**Design talk: a nanobody against a Tsi6 domain-containing protein**

The target is a Tsi6 domain-containing protein from an unclassified Ideonella, a short chain whose contact surface here is mostly helical. The binder is a nanobody, and both chains are numbered sequentially from their first residue. Every structure and every binding outcome in this talk was computed from models, and none has been tested at the bench.

Target sequence: MTHPSPIPQALTRCLELLQTHPHSQPLQSCKAQLEYLQELVDGRRQDAQRLNEIILGVYAAREFEALDMGFAEMLYAVEDVVKTLKA

Starting binder sequence: DVQLVESGGGLVQAGGSLRVSCAASGRTSSLYSMGWFRQAPGKEREFVAAINLIDGSTYYADSVKGRFTISRDSAKNTVYLQMNSLKPEDTAVYYCAAIDLFSFSDDDDEGSYNYWGQGTQVTVSS

Folding the sequences together gives this model.
């Protein structure tokens, strides 16, 4: 019942990684995508048109498995949530 | 859903200066980075400069470092390229380009840019 929500978990970790890599394009892109998703699921954003543009799984595979496998797995979990939101 | 329009190209004497502009319209809040590429006749299009719209960081090709400055006016969704100490070798069509926030990207890699302008001609006479 009280499963952790993947979006805020991933966003928290993304912000931690940005403390040590503040100019990382991959982290800045992930931050923007996660913030969009968080706003959408919180009802603070109504436009779902960008759900088809989410590429967090690409970042997980190409950038973050080597940097932080835990973050990569969080991004994969968010991608599963995105699939549910599109359905 | 993002359109880029360049302006400010023209003819200038070697050693002179010129500023080109790129106005973005449409869903401009989705942009991560804007930049400039150029293509001289018979050559491949090459990276010139880029500015990160999130943190203001700038990037330059080695051939223009110290001579060109990229800047932005966020109130107008406009990016500028100030070109000083121009050389005949700078003659090219200059293209504005932009990276979407959601894209996987490398600021100096042409393939990372999602949106492109039509180009503006810059001609530097000797």
């Amino acid at each position: 019942m009280t499963h952790p929500s993947p979006i805020p978990q991933a966003l928290t970790r993304c912000l931690e990684l940005l403390q040590t890599h503040p100019h990382s394009q991959p982290l800045q892109s992930c931050k923007a995508q996660l913030e969009y998703l968080q706003e959408l699921v919180d009802g603070r954003r109504q436009d779902a048109q960008r759900l088809n543009e989410i590429i967090l799984g690409v970042y997980a595979a190409r950038e973050f498995e080597a940097l932080d496998m835990g973050f990569a797995e969080m991004l994969y979990a968010v991608e599963d949530v995105v699939k549910t939101l599109k359905a | 859903d993002v359109q880029l329009v360049e302006s400010g190209g023209g003819l200038v004497q070697a050693g002179g200066s010129l500023r080109v502009s790129c106005a973005a319209s449409g869903r401009t809040s989705s942009l991560y980075s804007m930049g400039w590429f150029r293509q001289a006749p018979g050559k491949e299009r090459e990276f010139v400069a880029a500015i990160n719209l999130i943190d203001g960081s700038t990037y330059y090709a080695d051939s223009v470092k110290g001579r060109f400055t990229i800047s932005r006016d966020s109130a107008k969704n406009t990016v500028y390229l100030q070109m000083n100490s121009l050389k005949p070798e700078d003659t090219a069509v200059y293209y504005c380009a932009a990276i979407d926030l959601f894209s996987f990207s490398d600021d100096d890699d042409e393939g990372s840019y999602n949106y492109w302008g039509q180009g503006t001609q810059v001609t530097v006479s000797s």

In the starting model, all three binder loops reached the target. From the first loop, Tyr32 lay against target Gln25 and Gln28, while Arg27 sat close to target Arg50, a pairing of like charges. From the second, Ile54 touched Gln28 and Asp55 hydrogen-bonded to His23. The third loop did the most. Its Asp100 formed a salt bridge with Arg50, although Glu53 was also near. Leu101 rested on Ala32 and hydrogen-bonded to Ser29 through its backbone, and the backbone of Ser103 did the same with Gln25. Phe102 lay among Ala32, Gln33, Tyr36, Arg50, Glu53 and Ile54, and Phe104 met Tyr59. This was the first incumbent.

Variant 1. The substitutions were Phe104→Met and Asp107→Thr, both in the third loop. Phe104 had touched target Tyr59; Asp107 had no steady contact. For this pair, predicted binding to the target was higher, and both substitutions were carried forward. Met104 kept Tyr59, added Arg62, and gained a hydrogen bond from its backbone to Tyr59. Thr107 still touched nothing steadily. Met's flexible, nonpolar chain may suit this surface, but the two changes were never separated.

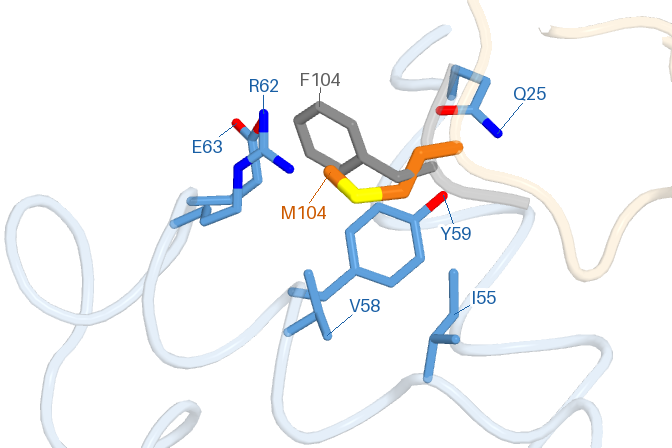
Phe104→Met near target residues Ile55, Val58, Tyr59 and Arg62, with the old side chain in gray, the new one in orange and the target in blue. Dashes in these pictures mark polar contacts in a single prediction; the description keeps to bonds found in a majority of the models.

Variant 2. The substitutions were Asp55→Glu in the second loop and Asp100→Met in the third. Asp55 had hydrogen-bonded to target His23, and Asp100 had held the salt bridge with Arg50. Predicted binding by this variant trailed that of the incumbent by a wide margin, so the incumbent stood. The model gave no reliable placement, so new contacts cannot be read. Met has no charge to offer Arg50, which may have contributed, though the pair leaves the blame unassigned.

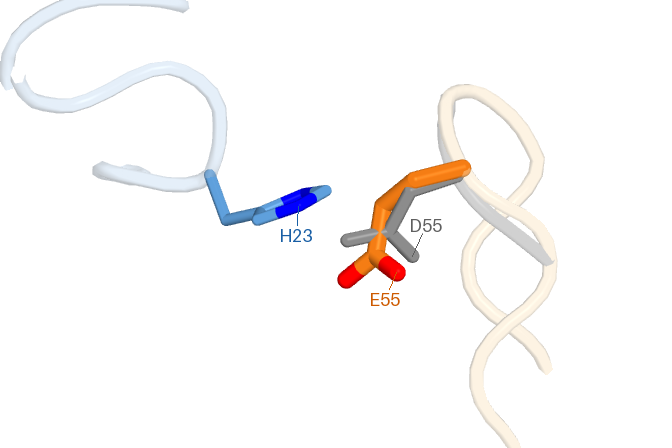
Asp55→Glu beside target His23, with the variant laid onto the earlier design's pose.

Variant 3. The substitutions were Asp55→Gln and Asp100→Gln, at the same two positions and with the same starting contacts: His23 for Asp55, Arg50 for Asp100. Carrying them, the binder was, in relation to the incumbent, severely impaired in modelled binding. Neither substitution was kept. Once again the interface could not be placed with confidence. Gln is polar but uncharged, so a salt bridge with Arg50 was no longer possible; that is a plausible part of the loss, not a proven one.

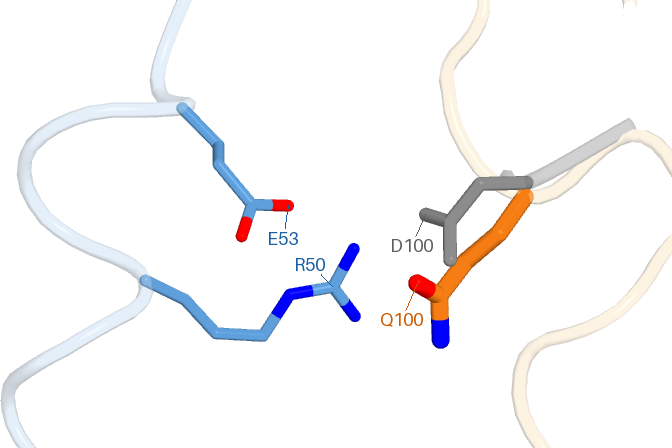
Asp100→Gln beside target Arg50 and Glu53, with the variant laid onto the earlier design's pose.

Variant 4. The substitutions were Tyr32→Trp in the first loop and Leu101→Gly in the third. Tyr32 was now touching only target Gln25. Leu101 lay on Gln28 and Ala32, with its backbone hydrogen-bonded to Ser29. The pair is worth a look, because it was predicted to impair binding, plainly though not drastically. The incumbent stayed. Trp32 kept Gln25 and gained a hydrogen bond to Gln28, while Gly101 kept only the backbone bond to Ser29. Gly has no side chain to cover Ala32, a likely cost, but Trp32 may share in it.

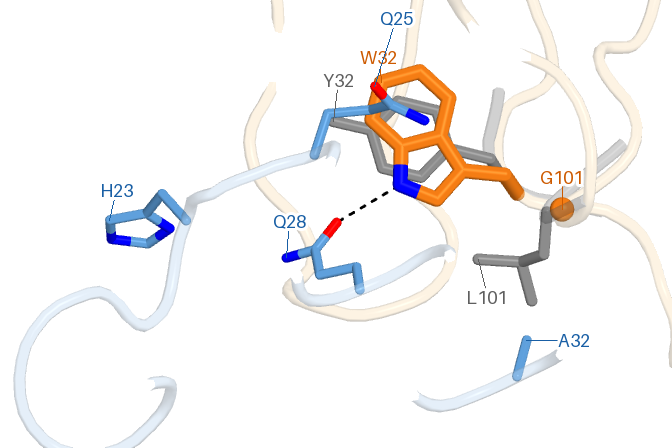
Leu101→Gly and Tyr32→Trp near target residues Gln25, Gln28 and Ala32.

Variant 5. The substitutions were Tyr32→Phe and Phe102→Val. Tyr32 touched target Gln25. Phe102 filled the space among Ala32, Gln33, Tyr36, Arg50, Glu53 and Ile54. This variant, scored against the target, showed a large loss in predicted affinity, and the incumbent was unchanged. No trustworthy contacts emerged for either new residue. Val is much smaller than Phe and not aromatic, so it probably left part of that space empty; what Phe32 contributed remains unknown.

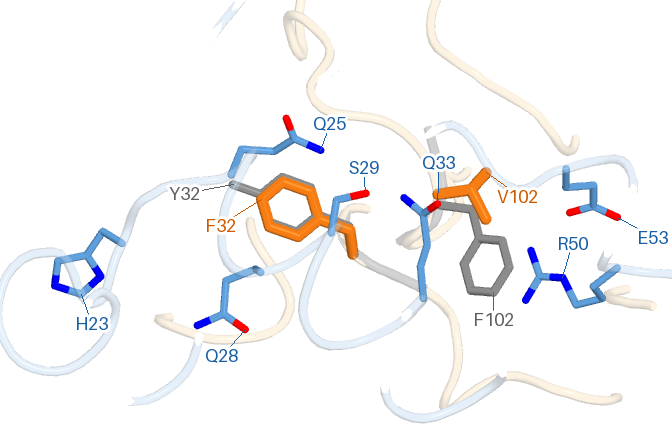
Phe102→Val and Tyr32→Phe near target residues Gln25, Gln33, Arg50 and Glu53, with the variant laid onto the earlier design's pose.

Variant 6. The substitutions were Arg27→Ser in the first loop and Ser103→Gly in the third. Arg27 lay against target Arg50 despite the like charges, and the backbone of Ser103 hydrogen-bonded to Gln25 and Tyr59. For this pair, predicted binding was far lower, and neither change was kept. The modelled pose was too uncertain to show what replaced those contacts. Gly makes a backbone more flexible, which might have loosened the third loop, but Arg27→Ser cannot be excluded as the cause.

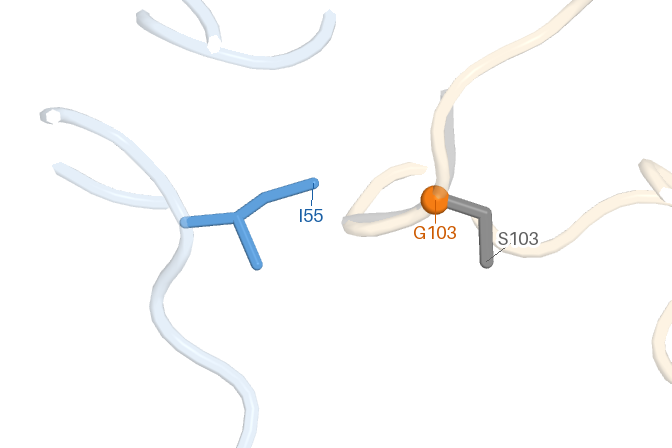
Ser103→Gly near target Ile55.

Variant 7. The single substitution was Tyr32→Asn, exchanging a large aromatic side chain for a small polar one where it met target Gln25. Predicted binding by the Asn32 variant surpassed that of the incumbent, and Asn32 was carried forward. It still touched Gln25. Around it, Ile54 now reached His23 and Gln25, and Leu101 reached Ser29, while Arg27 drew off Arg50 and Asp55 lost its hydrogen bond to His23. A smaller polar residue beside polar Gln25 may have let the neighboring loops settle closer.

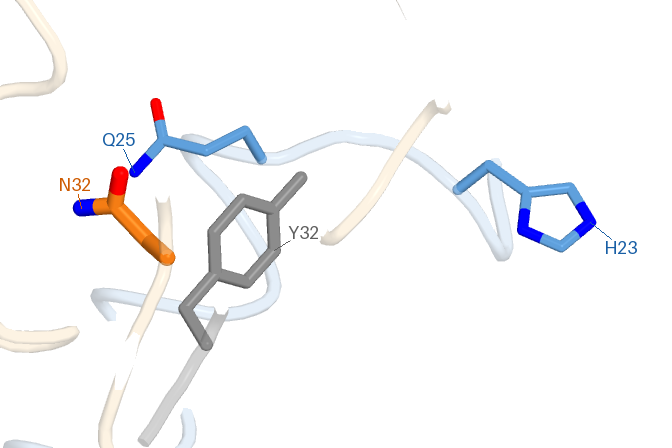
Tyr32→Asn near target residues His23 and Gln25.

Variant 8. The substitutions were Met34→Ile in the first loop and Met104→Ile in the third. Met34 had no steady target contact; Met104 lay on Ile55, Val58, Tyr59 and Arg62. Carrying both, the binder was, in relation to the incumbent, badly impaired in predicted binding. The incumbent remained. Ile104 touched the same four target residues and Ile34 still touched none, so the contacts do not explain the drop.

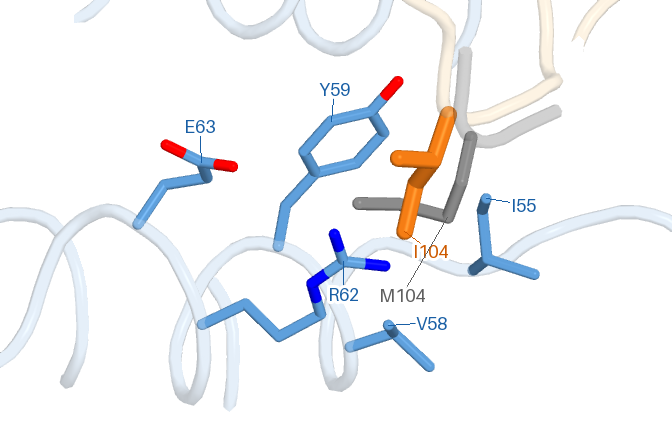
Met104→Ile near target residues Ile55, Val58, Tyr59 and Arg62.

Variant 9. The single substitution was Asp100→Glu, which kept the negative charge but lengthened the side chain. Asp100 had paired with target Arg50, with Glu53 close by. Asp100→Glu is worth a look, because it was predicted to impair binding heavily, and the incumbent kept its Asp. The model no longer settled on a dependable pose. With the charge conserved, the extra length is the likeliest problem: this spot seems to need a short acid as well as a negative one.

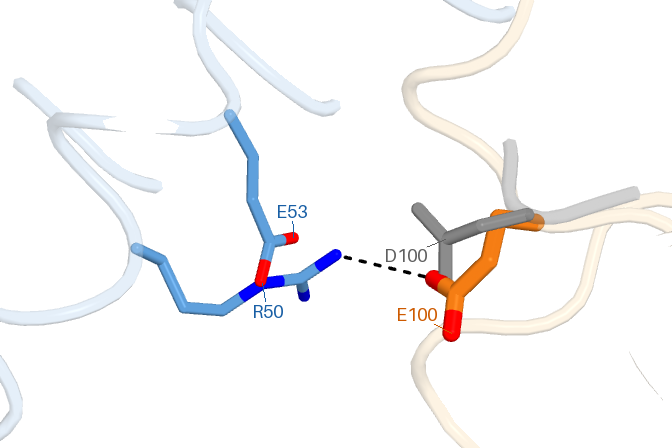
Asp100→Glu beside target Arg50 and Glu53.

Variant 10. The single substitution was Ile54→Val in the second loop, removing one carbon from a side chain that touched target His23 and Gln25. Variant Ile54→Val, scored against the target, showed a loss in predicted affinity, plain but not extreme. Ile54 stayed. Val54 touched Gln28 instead of the earlier pair, and Arg27 moved back against Arg50. The shorter side chain probably could not hold the same ground.

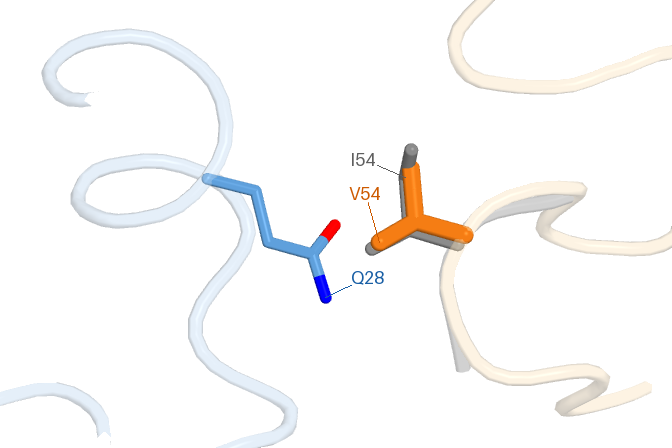
Ile54→Val near target Gln28, with the old binder laid onto the new pose.

Variant 11. The substitutions were the neighbors Leu101→Phe and Phe102→Val. Leu101 touched target Gln28, Ser29 and Ala32, with a backbone hydrogen bond to Ser29. Phe102 kept its broad set of neighbors from Ala32 to Ile54 and also hydrogen-bonded to Ser29 and Gln33 through its backbone. For this pair, predicted binding was far lower, and the incumbent stood. Neither new residue could be located reliably. The aromatic ring had in effect moved one position along, and that probably did not refill the space Phe102 had occupied.

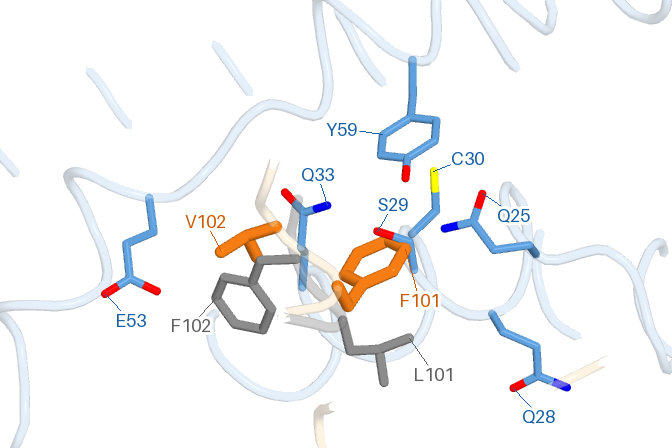
Phe102→Val and Leu101→Phe near target residues Gln28, Ser29, Gln33 and Glu53, with the variant laid onto the earlier design's pose.

Variant 12. The single substitution was Asp106→Glu in the third loop, again one acid for a longer one. Asp106 had formed a salt bridge with target Arg62. Predicted binding by the Glu106 variant trailed that of the incumbent by a clear but moderate margin, so Asp106 remained. Glu106 made no steady contact. Asp55 touched His23 again, but Asn32 came away from Gln25 and Leu101 from Ser29. The charge was the same, so the added length likely upset the pairing with Arg62.

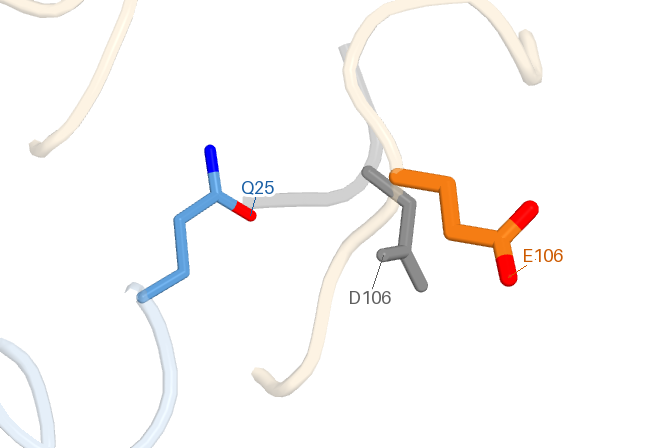
Asp106→Glu with target Gln25 drawn, the old binder laid onto the new pose.

Variant 13. The substitutions were Leu101→Ser and Phe102→Lys, both replacing nonpolar side chains with polar ones. Leu101 lay on target Gln28, Ser29 and Ala32; Phe102 lay among Ala32, Gln33, Tyr36, Arg50, Glu53 and Ile54. Carrying both, the binder was, in relation to the incumbent, greatly impaired in modelled binding. Neither was kept, and the new contacts could not be resolved. Lys102 would bring a positive charge toward Arg50 and give up the aromatic ring, a reasonable suspicion that the pairing with Ser101 leaves unproven.

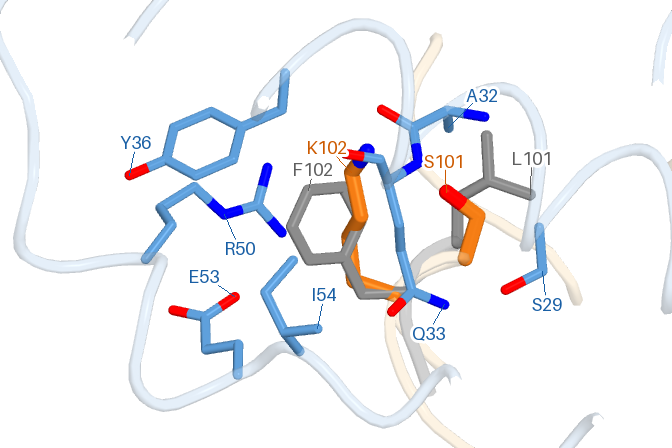
Phe102→Lys and Leu101→Ser near target residues Ala32, Gln33, Tyr36, Arg50 and Glu53, with the variant laid onto the earlier design's pose.

Variant 14. The single substitution was Ile54→Leu, which moved a branch in the side chain without changing its size. Ile54 touched target His23 and Gln25. Ile54→Leu is worth a look, because it was predicted to impair binding severely, and Ile54 was retained. The modelled interface lost its definition, leaving no contacts to compare. Since size and polarity were matched, side-chain shape is the likeliest reason.

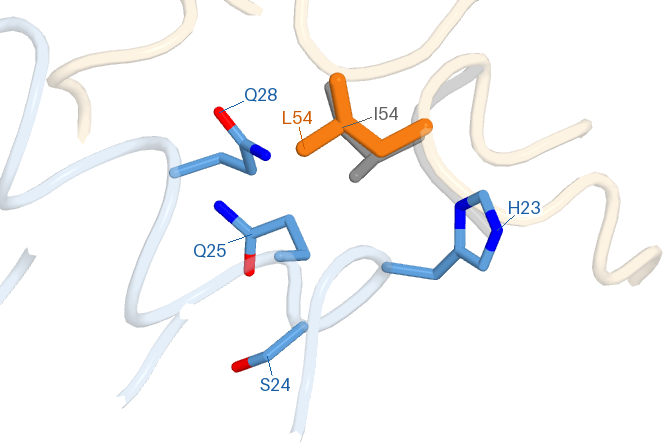
Ile54→Leu near target residues His23, Gln25 and Gln28, with the variant laid onto the earlier design's pose.

Variant 15. The single substitution was Ser105→Ile in the third loop, a bulky nonpolar side chain for a small polar one. Ser105 touched target Gln25. This variant, scored against the target, showed a large loss in predicted affinity, and Ser105 stayed. Ile105 still touched Gln25. Asn32 and Asn52 gained hydrogen bonds to Gln28, and Asp55 one to His23, but Asn32 and Ile54 lost their contacts with Gln25, and Ile54 also left His23. The bulk of Ile probably displaced its neighbors, and the extra hydrogen bonds did not compensate in the prediction.

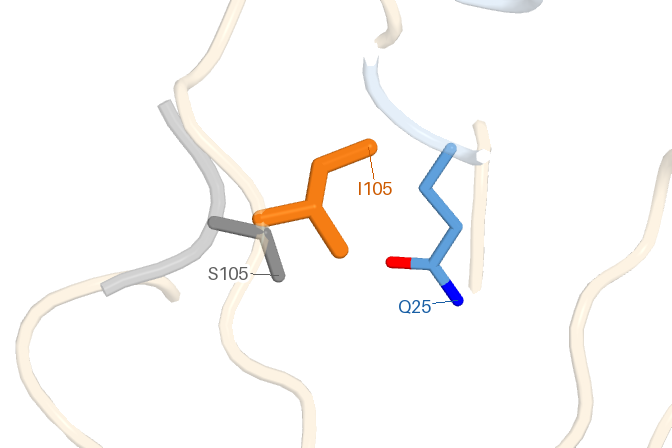
Ser105→Ile near target Gln25.

Variant 16. The single substitution was Asp55→Glu, seen earlier only alongside Asp100→Met. In the incumbent, Asp55 had little more than a glancing contact with target His23. For Asp55→Glu, predicted binding was higher, and Glu55 was carried forward. Its side chain touched Gln25 and hydrogen-bonded to that residue's backbone. The likely reason is reach: Glu carries the same charge as Asp on a longer side chain.

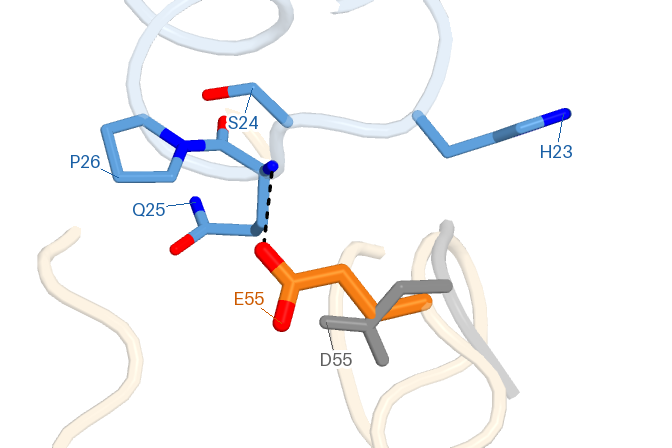
Asp55→Glu near target residues His23, Ser24, Gln25 and Pro26.

Variant 17. The single substitution was Phe102→Glu, a charged side chain for an aromatic one. Phe102 lay among target residues Ala32, Gln33, Tyr36, Arg50, Glu53 and Ile54, and its backbone hydrogen-bonded to Ser29 and Gln33. Predicted binding by the Glu102 variant fell far behind that of the incumbent, which kept its Phe. No firm contacts could be assigned to Glu102. It lacks the nonpolar ring and would bring a negative charge near Glu53, so a poor fit is unsurprising.

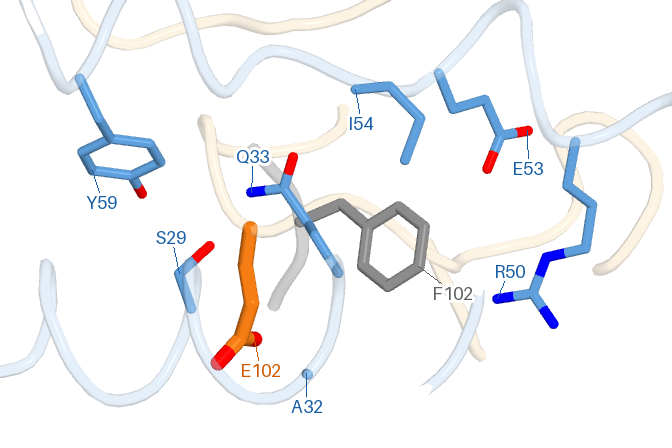
Phe102→Glu near target residues Ala32, Gln33, Arg50, Glu53 and Ile54.

Variant 18. The substitutions were Ile54→Leu and Glu55→Tyr, side by side in the second loop. Ile54 now touched target His23, Gln25 and Gln28; Glu55 touched Gln25 and hydrogen-bonded to its backbone. Carrying both, the binder was, in relation to the incumbent, profoundly impaired in predicted binding, and neither was kept. The pose was again unreliable. Ile54→Leu had already been costly alone, so it may account for much of this; the effect of Tyr55 is not isolated.

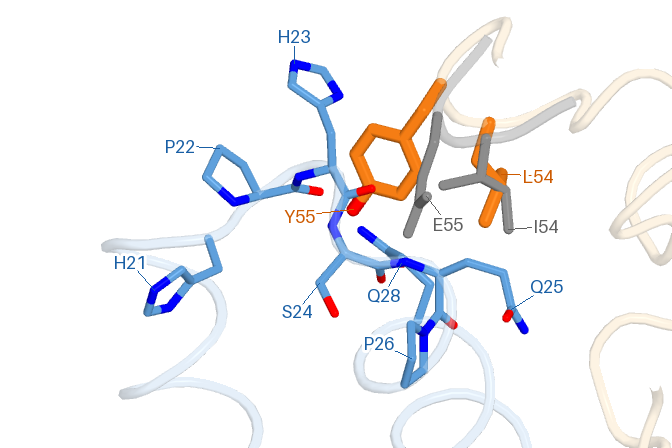
Glu55→Tyr and Ile54→Leu near target residues His23, Gln25, Pro26 and Gln28, with the variant laid onto the earlier design's pose.

Variant 19. The single substitution was Asn32→Trp, placing a large aromatic side chain where Asn32 touched target Gln25. Asn32→Trp is worth a look, because it was predicted to impair binding strongly, and Asn32 stayed. The model offered no dependable view of Trp32. Its bulk is the likeliest difficulty, now that the surrounding loops had settled around a small residue.

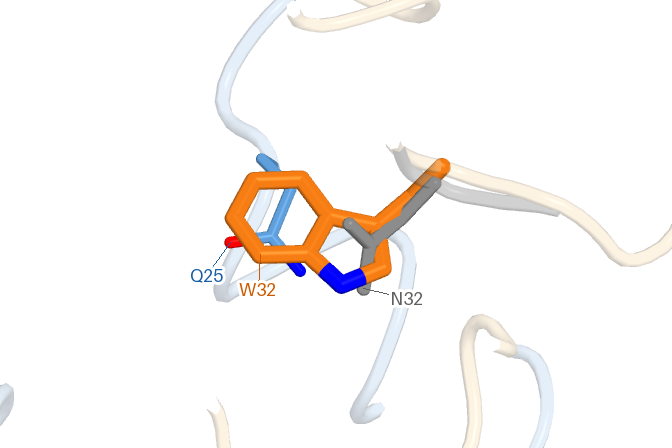
Asn32→Trp beside target Gln25, with the variant laid onto the earlier design's pose.

The last incumbent, and so the best design overall, was the one from variant 16. It carried Asn32, Glu55, Met104 and Thr107, and its predicted binding was far higher than that of the starting design.

Final binder sequence: DVQLVESGGGLVQAGGSLRVSCAASGRTSSLNSMGWFRQAPGKEREFVAAINLIEGSTYYADSVKGRFTISRDSAKNTVYLQMNSLKPEDTAVYYCAAIDLFSMSDTDDEGSYNYWGQGTQVTVSS

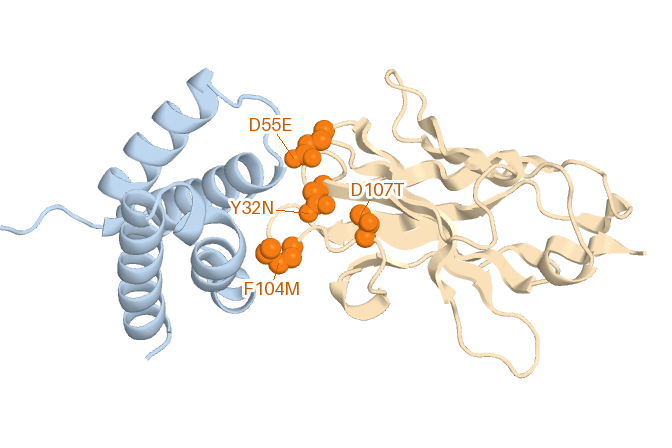
The whole final complex, with the target in pale blue, the binder in pale orange and the side chains that differ from the start as orange spheres.

What, then, does this target want from a binder? The predictions favor a third loop built around Asp100 and Phe102. Target Arg50 calls for a short acid: Glu100 failed alone, and Met and Gln failed in pairs. Beside it, the surface from Ala32 to Ile54 favors an aromatic Phe; Glu102 failed alone, and Val and Lys failed in company. Asp106 suits Arg62 better than Glu does. Leu101 looks useful, though its replacements were only ever tried in pairs.

Around target Gln25, the predictions favor small or polar side chains at binder positions 32 and 105, where Asn and Ser did better than Trp and Ile. Position 55 favors the longer acid, Glu, which reaches the Gln25 backbone. Position 54 wants Ile itself, since both Val and Leu cost predicted binding. Met104 is promising but less certain, because it arrived with Thr107, and Ile104 was tested only with Ile34.

The general caution is to avoid treating similar residues as interchangeable. One acid for another helped at position 55 and hurt at 100 and 106. Bulk beside Gln25, or lost aromatic cover near Arg50, is what the predictions most consistently advise against.